Engineer: What is the target, and where does the binder sit?

Analyst: It is a GCN5-related N-acetyltransferase from Methylocella silvestris, possibly just one domain. The binder, a nanobody, sits across several strands and the neighboring helices and loops. Every structure and binding effect here is a computed prediction, not a measurement.

Engineer: The target sequence is: MLRDIERSEIFVADLDDVVIGMAAIELFDEPAYQGAEPRQRACVMAIAVAEAHRRQGVATRLMQHVMDWLKTSEVVSIGLYVRAGNDGARGFYEKMGFEVEALAMQRLL

The starting nanobody, our first incumbent, is: EVQLVESGGGLVQPGGSLRLSCAASGSISGINFMAWYRQAPGKGRELVAGILSSGRTVYADSVKGRFTISRDNAKNTLYLQMNSLRPEDTAVYYCAFYGPGFDGPFDDVYWGQGTLVTVSS

Co-folded model of the target and the binder:
């Protein structure tokens, strides 16, 4: 049995009282502009599913719950970071409606 | 490679206190969530407490008001202060650090080897 626990910025999925997945979301406030309401953005800070329970829809259900939670707020976007070269993660999140916003580049010295 | 080392476990009487520490070897960039888990004999591993990089915390109902999770950003160290310990808190305690994964959509989870806490008369 999968159970979602709604806690402020941390979501947990458990099966028979064993945690099998989690998502940690943080909201960031943007300053109000003249005449504008404050805006919030969300970021997925952590998401993990126990290996034995992967590909069983746990992450999708966690993210659906997160999205439902965000609809009750003034959040304008949700973002996340994917390591360069992690094509599997990029594909997974693109299917969920995420688009690449920016790329971070580095040069080792 | 990142390695986590727990310390601070031991034998304590009911009502006593222990402070667990979890230190990361080397620098860990990209870690946004840290947590303590525990596993009692014959049971699954359960979340005890977690802390986000923002400082926000979560606790299992069974430990709220008794346990406090904290972190020292300068030392990359995670702590668990355990007060008013009970026999049912007896377990191996593990720390976990979550960072972006190299393969697939999920974070890599770094685990310590665990530290035993025994609460007994």

Numbering is sequential along each chain, with no antibody scheme, and mutations are always in the binder. What about Y59F? Tyr59, in CDR2, has no persistent target contact.

Analyst: The mutant ranks about the same, so the incumbent stays. Phe59 makes no lasting contact either, so the hydroxyl probably matters little.

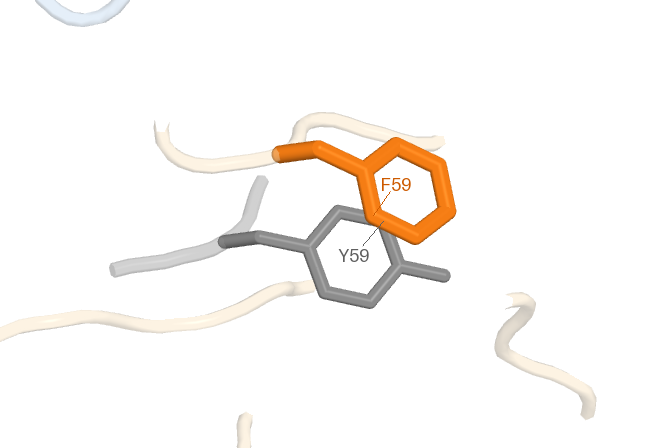
Y59F, with no target residue close enough to draw; close-ups show old side chains gray, new ones orange and target residues blue. Only one of the repeated predictions is pictured each time, with dashes for its possible hydrogen bonds; the text goes by what most predictions agree on, which may be fewer bonds.

Engineer: And F33W with Y98I? Phe33 in CDR1 rests on the target's Ile10, Met22 and Ala24, and Tyr98 in CDR3 on its Met22 and Ala48.

Analyst: The pair ranks worse, with no reliable placement. Reshaping two neighbors over one hydrophobic patch may spoil the fit.

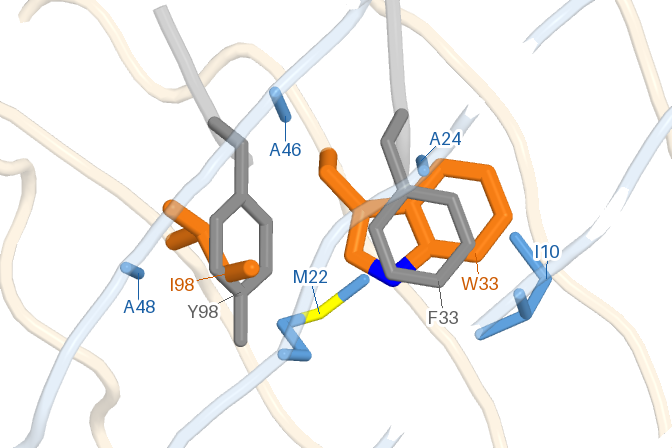
F33W and Y98I, with target Ile10, Met22, Ala24 and Ala48.

Engineer: What about N32Y with L52F? Asn32 in CDR1 and Leu52 in CDR2 both touch target Met45.

Analyst: The calculation disfavors this, and the pose is uncertain. Two new rings may crowd that methionine.

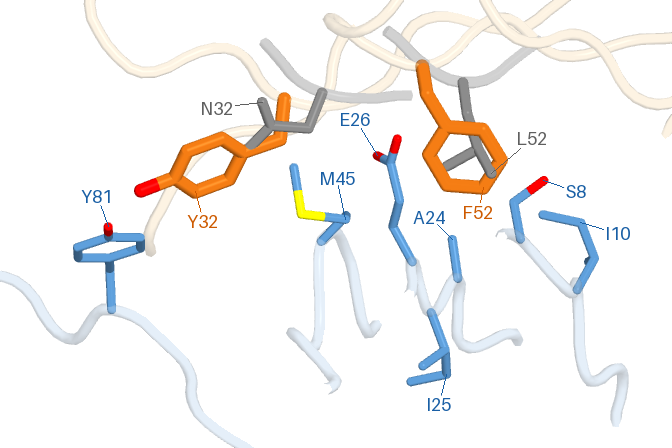
N32Y and L52F, with target Ala24, Glu26 and Met45.

Engineer: Suppose L52F comes with R56N? Besides Leu52's contact with target Met45, this affects Arg56 in CDR2, which forms a salt bridge with target Glu9.

Analyst: The modelled interface improves, making this the incumbent. Phe52 covers the target's Ser8, Ala24, Ile25, Glu26 and Met45, and Asn56 trades the salt bridge for a hydrogen bond to its Glu26. A broad ring plausibly suits these strands, casting suspicion on Tyr32 in the previous mutant, though this pair's effects aren't separated.

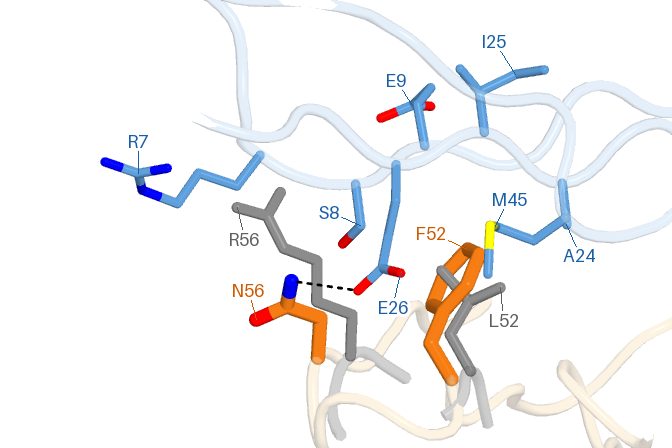
L52F and R56N, with target Ser8, Glu9, Ala24, Glu26 and Met45.

Engineer: How about S54N with P105T? Ser54 in CDR2 hydrogen-bonds to target Glu26. Pro105 in CDR3 lies against the target's Ala89, Phe92 and Tyr93, with a backbone hydrogen bond to that tyrosine.

Analyst: It ranks far worse and cannot be placed confidently. Proline probably both stiffens the loop and fits the aromatic helix face, but Asn54 could also be responsible.

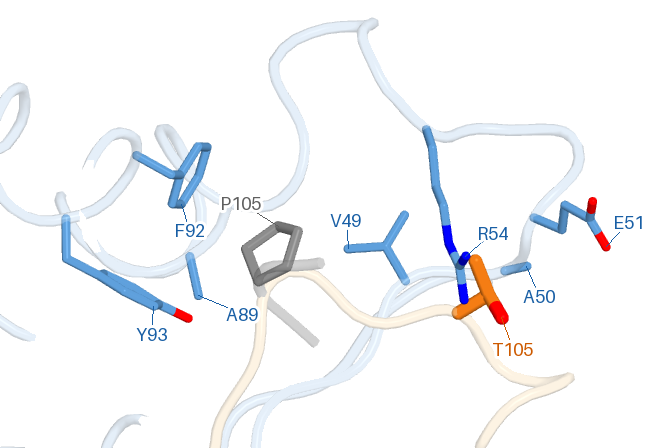
P105T laid onto the earlier design's pose, with target Ala89, Phe92 and Tyr93.

Engineer: And N32E with G104S? Asn32 touches target Met45, and the backbone of Gly104 in CDR3 hydrogen-bonds to target Asn86.

Analyst: This is expected to reduce affinity. Glu32 keeps its contact, but Ser104 loses the bond and only grazes the target. Binder Asp103 gains a salt bridge to target Arg83, apparently too little compensation. The loop may need glycine's flexibility.

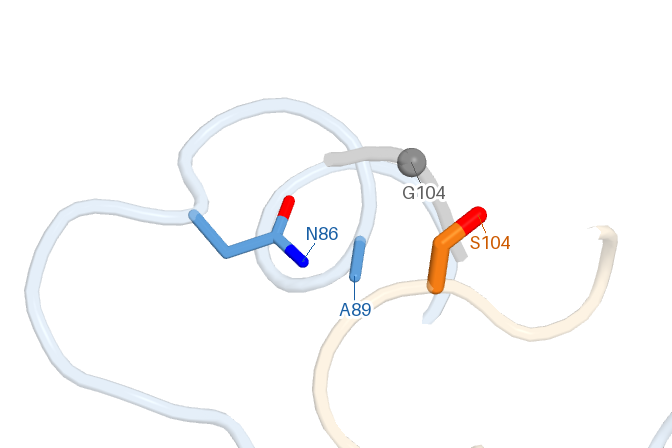
G104S, with target Asn86 and Ala89.

Engineer: What of F102E with D107N, both in CDR3? Phe102 leans on target Arg83. Asp107 touches the target's Ala46 and Ile47, pairing backbones with Ile47 and making another hydrogen bond to that backbone.

Analyst: The calculation favors it, and both mutations carry forward. Glu102 merely brushes target Asn86, while Asn107 keeps the bonds and the Ala46 contact. A neutral amide may suit a backbone partner better than a carboxylate, but neither mutation is isolated.

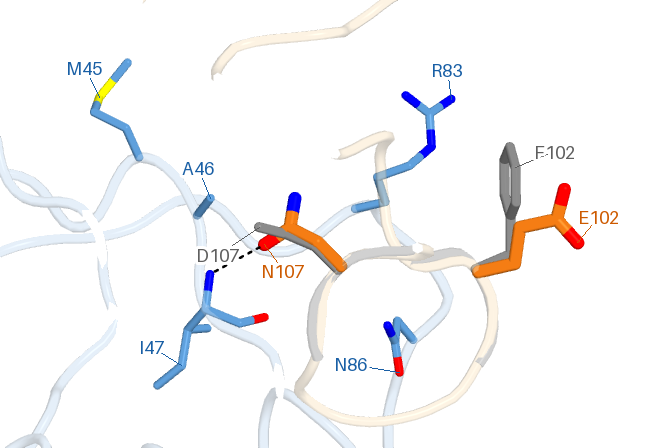
F102E and D107N, with target Ala46, Ile47, Arg83 and Asn86.

Engineer: Then F52N with N107V? Phe52 spans the target's strands, and Asn107 bonds to its Ile47 backbone.

Analyst: The mutant is strongly disfavored, with no dependable pose. Losing a broad hydrophobic surface and a hydrogen-bonding side chain together likely removes too much.

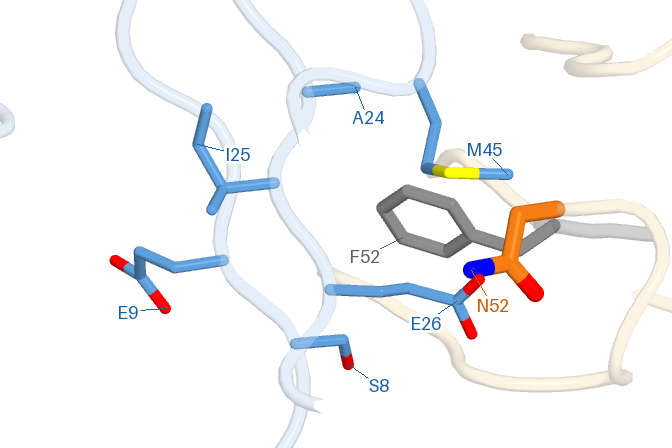
F52N laid onto the earlier design's pose, with target Ser8, Ala24, Glu26 and Met45.

Engineer: And F33M with F52L? Phe33 covers the target's Ile10, Met22, Ala24 and Ala46, and Phe52 the adjoining patch.

Analyst: The ranking is essentially unchanged, so neither is kept. Met33 retains target Ile10 and Met22, and Leu52 only target Glu26 and Met45. Binder Asn32 gains a hydrogen bond to the Met45 backbone, so gains and losses may cancel.

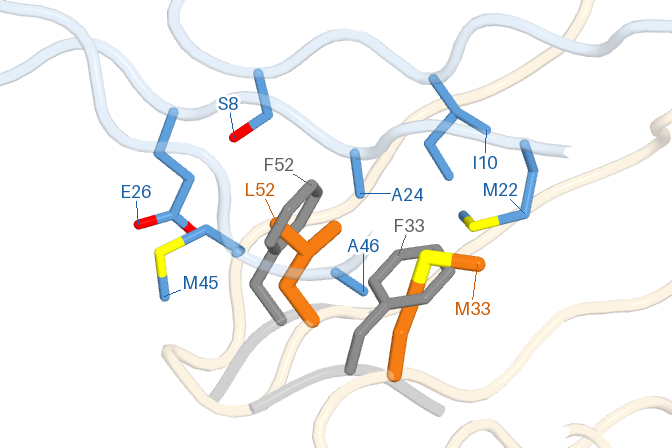
F33M and F52L, with target Ile10, Met22, Glu26 and Met45.

Engineer: What does Y98W do alone? Tyr98 sits on the target's Met22, Ala46 and Ala48.

Analyst: The modelled interface deteriorates sharply. Trp98 misses Ala48, and backbone hydrogen bonds from binder Arg45 to target Val19 and from binder Thr57 to target Ser8 disappear. The larger ring probably disturbs the seating.

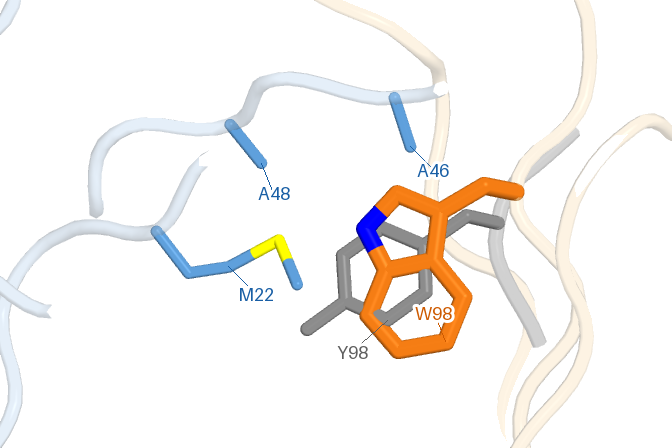
Y98W, with target Met22, Ala46 and Ala48.

Engineer: And Y98G, removing the side chain from that same patch?

Analyst: That ranks far worse too. Gly98 has no stable contact, the pose shifts, and the same backbone bonds go. This position seems to need a side chain of the proper size.

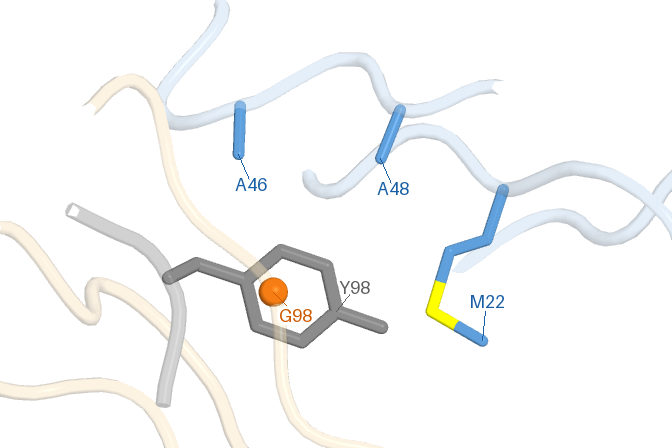
Y98G, with target Met22, Ala46 and Ala48.

Engineer: How about F33V with F106W? Phe33 covers the patch around target Met22, and Phe106 in CDR3 contacts the target's Ile47, Ala48, Val49, Arg54 and Ala59.

Analyst: The calculation is about neutral, and the incumbent stays. Val33 keeps target Ala24 and Ala46, while Trp106 exchanges target Ile47 and Ala48 for Phe92. Both remain hydrophobic, which may explain the tolerance.

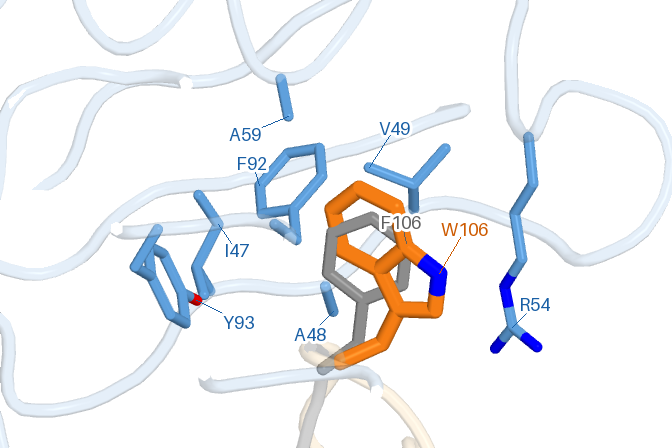
F106W, with target Val49, Arg54, Ala59 and Phe92.

Engineer: And Y98F with G101N? Tyr98 lies on target Met22 and its neighboring alanines, while Gly101 in CDR3 skims target Arg83 and Asn86.

Analyst: Together they are computed to be unfavorable. Phe98 keeps those contacts and Asn101 adds a backbone hydrogen bond to target Asn86, though binder Leu47 leaves target Val12. The contacts don't clearly explain the decline.

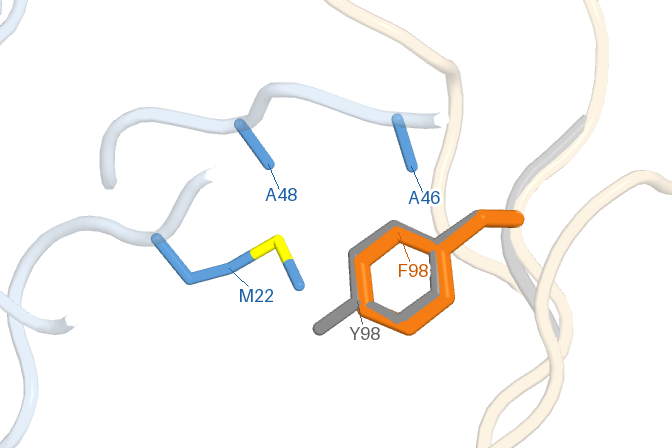
Y98F, with target Met22, Ala46 and Ala48.

Engineer: What about F106Y with N107M? Phe106 nestles between the target's Ile47 and Ala59, and Asn107 bonds to its Ile47 backbone.

Analyst: This is expected to reduce affinity greatly. Tyr106 bonds to the backbone of target Arg55 but loses target Ile47, Ala48 and Ala59. Met107 keeps the backbone pairing without the additional hydrogen bond. Either a hydroxyl in a hydrophobic niche or the missing amide could be costly.

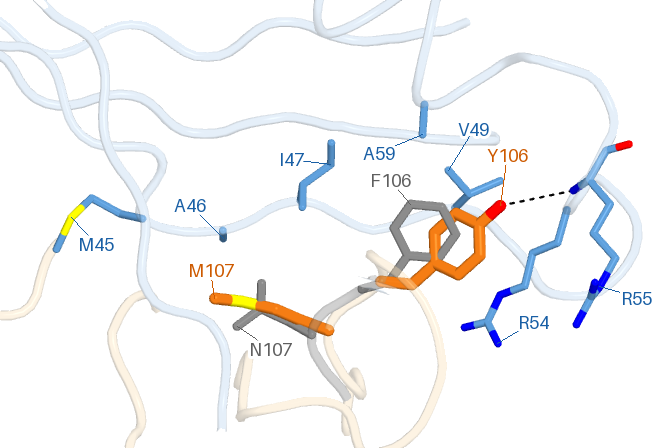
F106Y and N107M, with target Ile47, Val49, Arg55 and Ala59.

Engineer: And G104M alone, where the glycine backbone bonds to target Asn86?

Analyst: It ranks worse. Met104 loses that bond and hardly reaches target Asn86 and Ala89. Serine lost it too, suggesting that a side chain here disturbs the loop's shape.

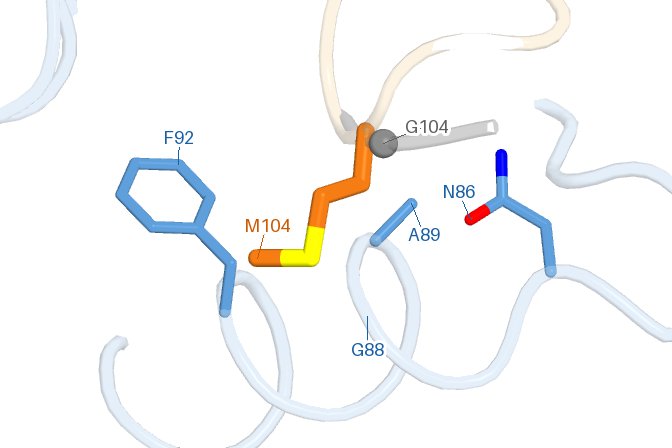
G104M, with target Asn86, Ala89 and Phe92.

Engineer: What does F33I do? Phe33 still touches the target's Ile10, Met22, Ala24 and Ala46.

Analyst: It is expected to enhance affinity and becomes the incumbent. Ile33 touches only target Ala24, but binder Asn32 bonds to the target's Met45 backbone, binder Tyr37 reaches target Val12, and binder Arg45 switches its backbone pairing from target Val19 to Asp17. A smaller hydrophobe may let the surroundings settle better.

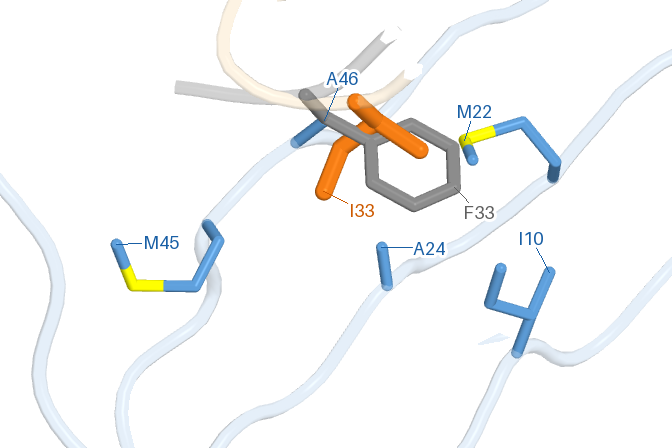
F33I, with target Ile10, Met22, Ala24 and Met45.

Engineer: And F52L alone? Phe52 now covers the target's Ser8, Ile10, Ala24, Ile25, Glu26 and Met45.

Analyst: The calculation disfavors it. Leu52 loses target Ile10, Ala24 and Ile25, which supports the value of the ring's breadth. In the earlier neutral pair, Met33 may have offset this cost.

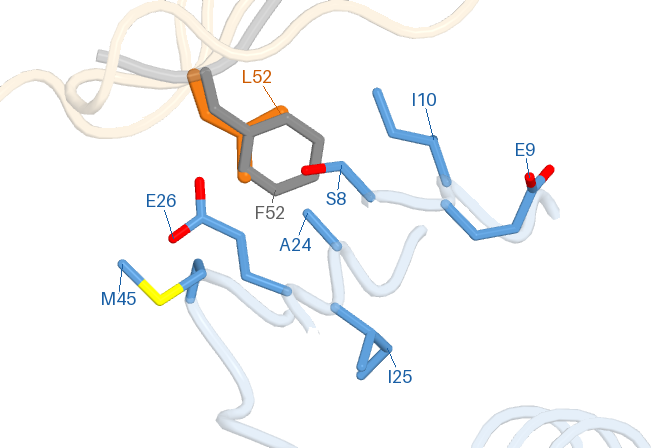
F52L, with target Ile10, Ala24, Ile25 and Met45.

Engineer: How about N56Q with N107I? Asn56 hydrogen-bonds to target Glu26, and Asn107 to the target's Ile47 backbone.

Analyst: The mutant ranks far worse. Gln56 bonds to target Ser8 and Glu26, but Ile107 keeps only the backbone pairing among its hydrogen bonds. Binder Thr57 and Pro105 also lose their backbone bonds. Every hydrophobic replacement of Asn107 accompanies a large drop, implicating the amide, though always with a second mutation.

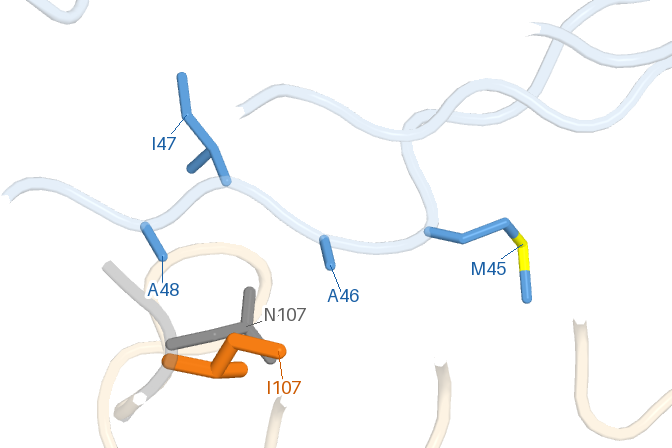
N107I, with target Ala46, Ile47 and Ala48.

Engineer: And N56Y with D103N? Asn56 bonds to target Glu26, while Asp103 in CDR3 scarcely meets target Asn86.

Analyst: The modelled interface deteriorates. Tyr56 lies against target Arg7 and Glu26 without the hydrogen bond, and Asn103 stays marginal. The lost bond is a plausible cause, though the charge change could contribute.

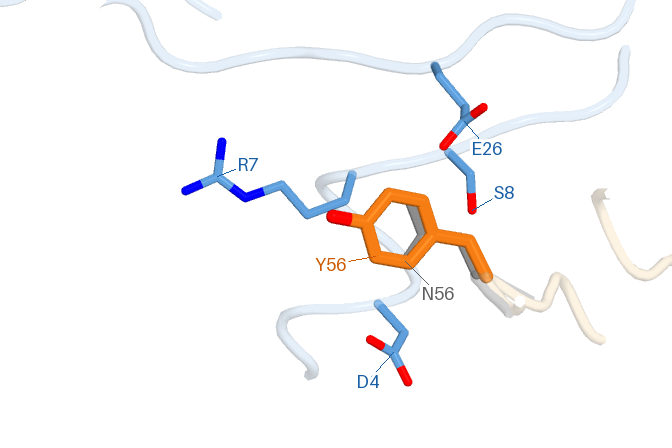
N56Y, with target Arg7 and Glu26.

Engineer: Which design comes out best?

Analyst: The one carrying F33I, L52F, R56N, F102E and D107N. It ranks far better than the start, with a confidently predicted interface.

Its sequence is: EVQLVESGGGLVQPGGSLRLSCAASGSISGINIMAWYRQAPGKGRELVAGIFSSGNTVYADSVKGRFTISRDNAKNTLYLQMNSLRPEDTAVYYCAFYGPGEDGPFNDVYWGQGTLVTVSS

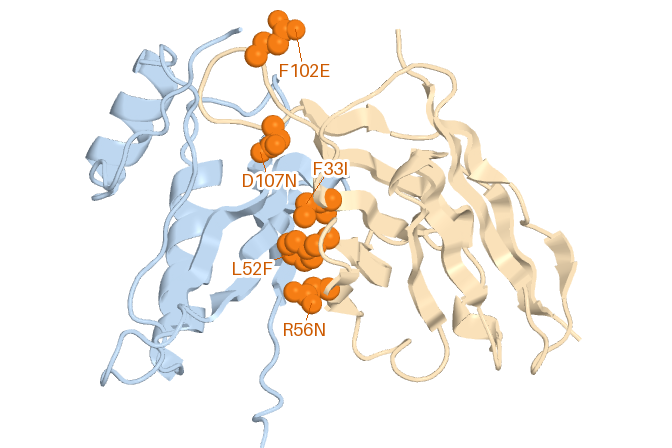
The final complex, target pale blue and binder pale orange, with side chains that differ from the start as orange spheres.

Engineer: So what does this target want from a binder?

Analyst: The predictions favor well-sized hydrophobes on its strands: binder Phe52 across target Ala24 and Met45, Tyr98 over target Met22 and Ala48, and a compact Ile33. Near the helices they favor binder Gly104 and, less directly, Pro105, with a nonpolar ring at 106. Small polar groups appear to suit the rest, with binder Ser54 and Asn56 at target Glu26, and Asn107 at the target's Ile47 backbone.

They argue against greatly enlarging or removing binder Tyr98, shrinking Phe52, adding a side chain at 104 and, probably, making 107 hydrophobic. Extra contact at one residue is no guarantee of a better prediction, especially when backbone hydrogen bonds are lost elsewhere.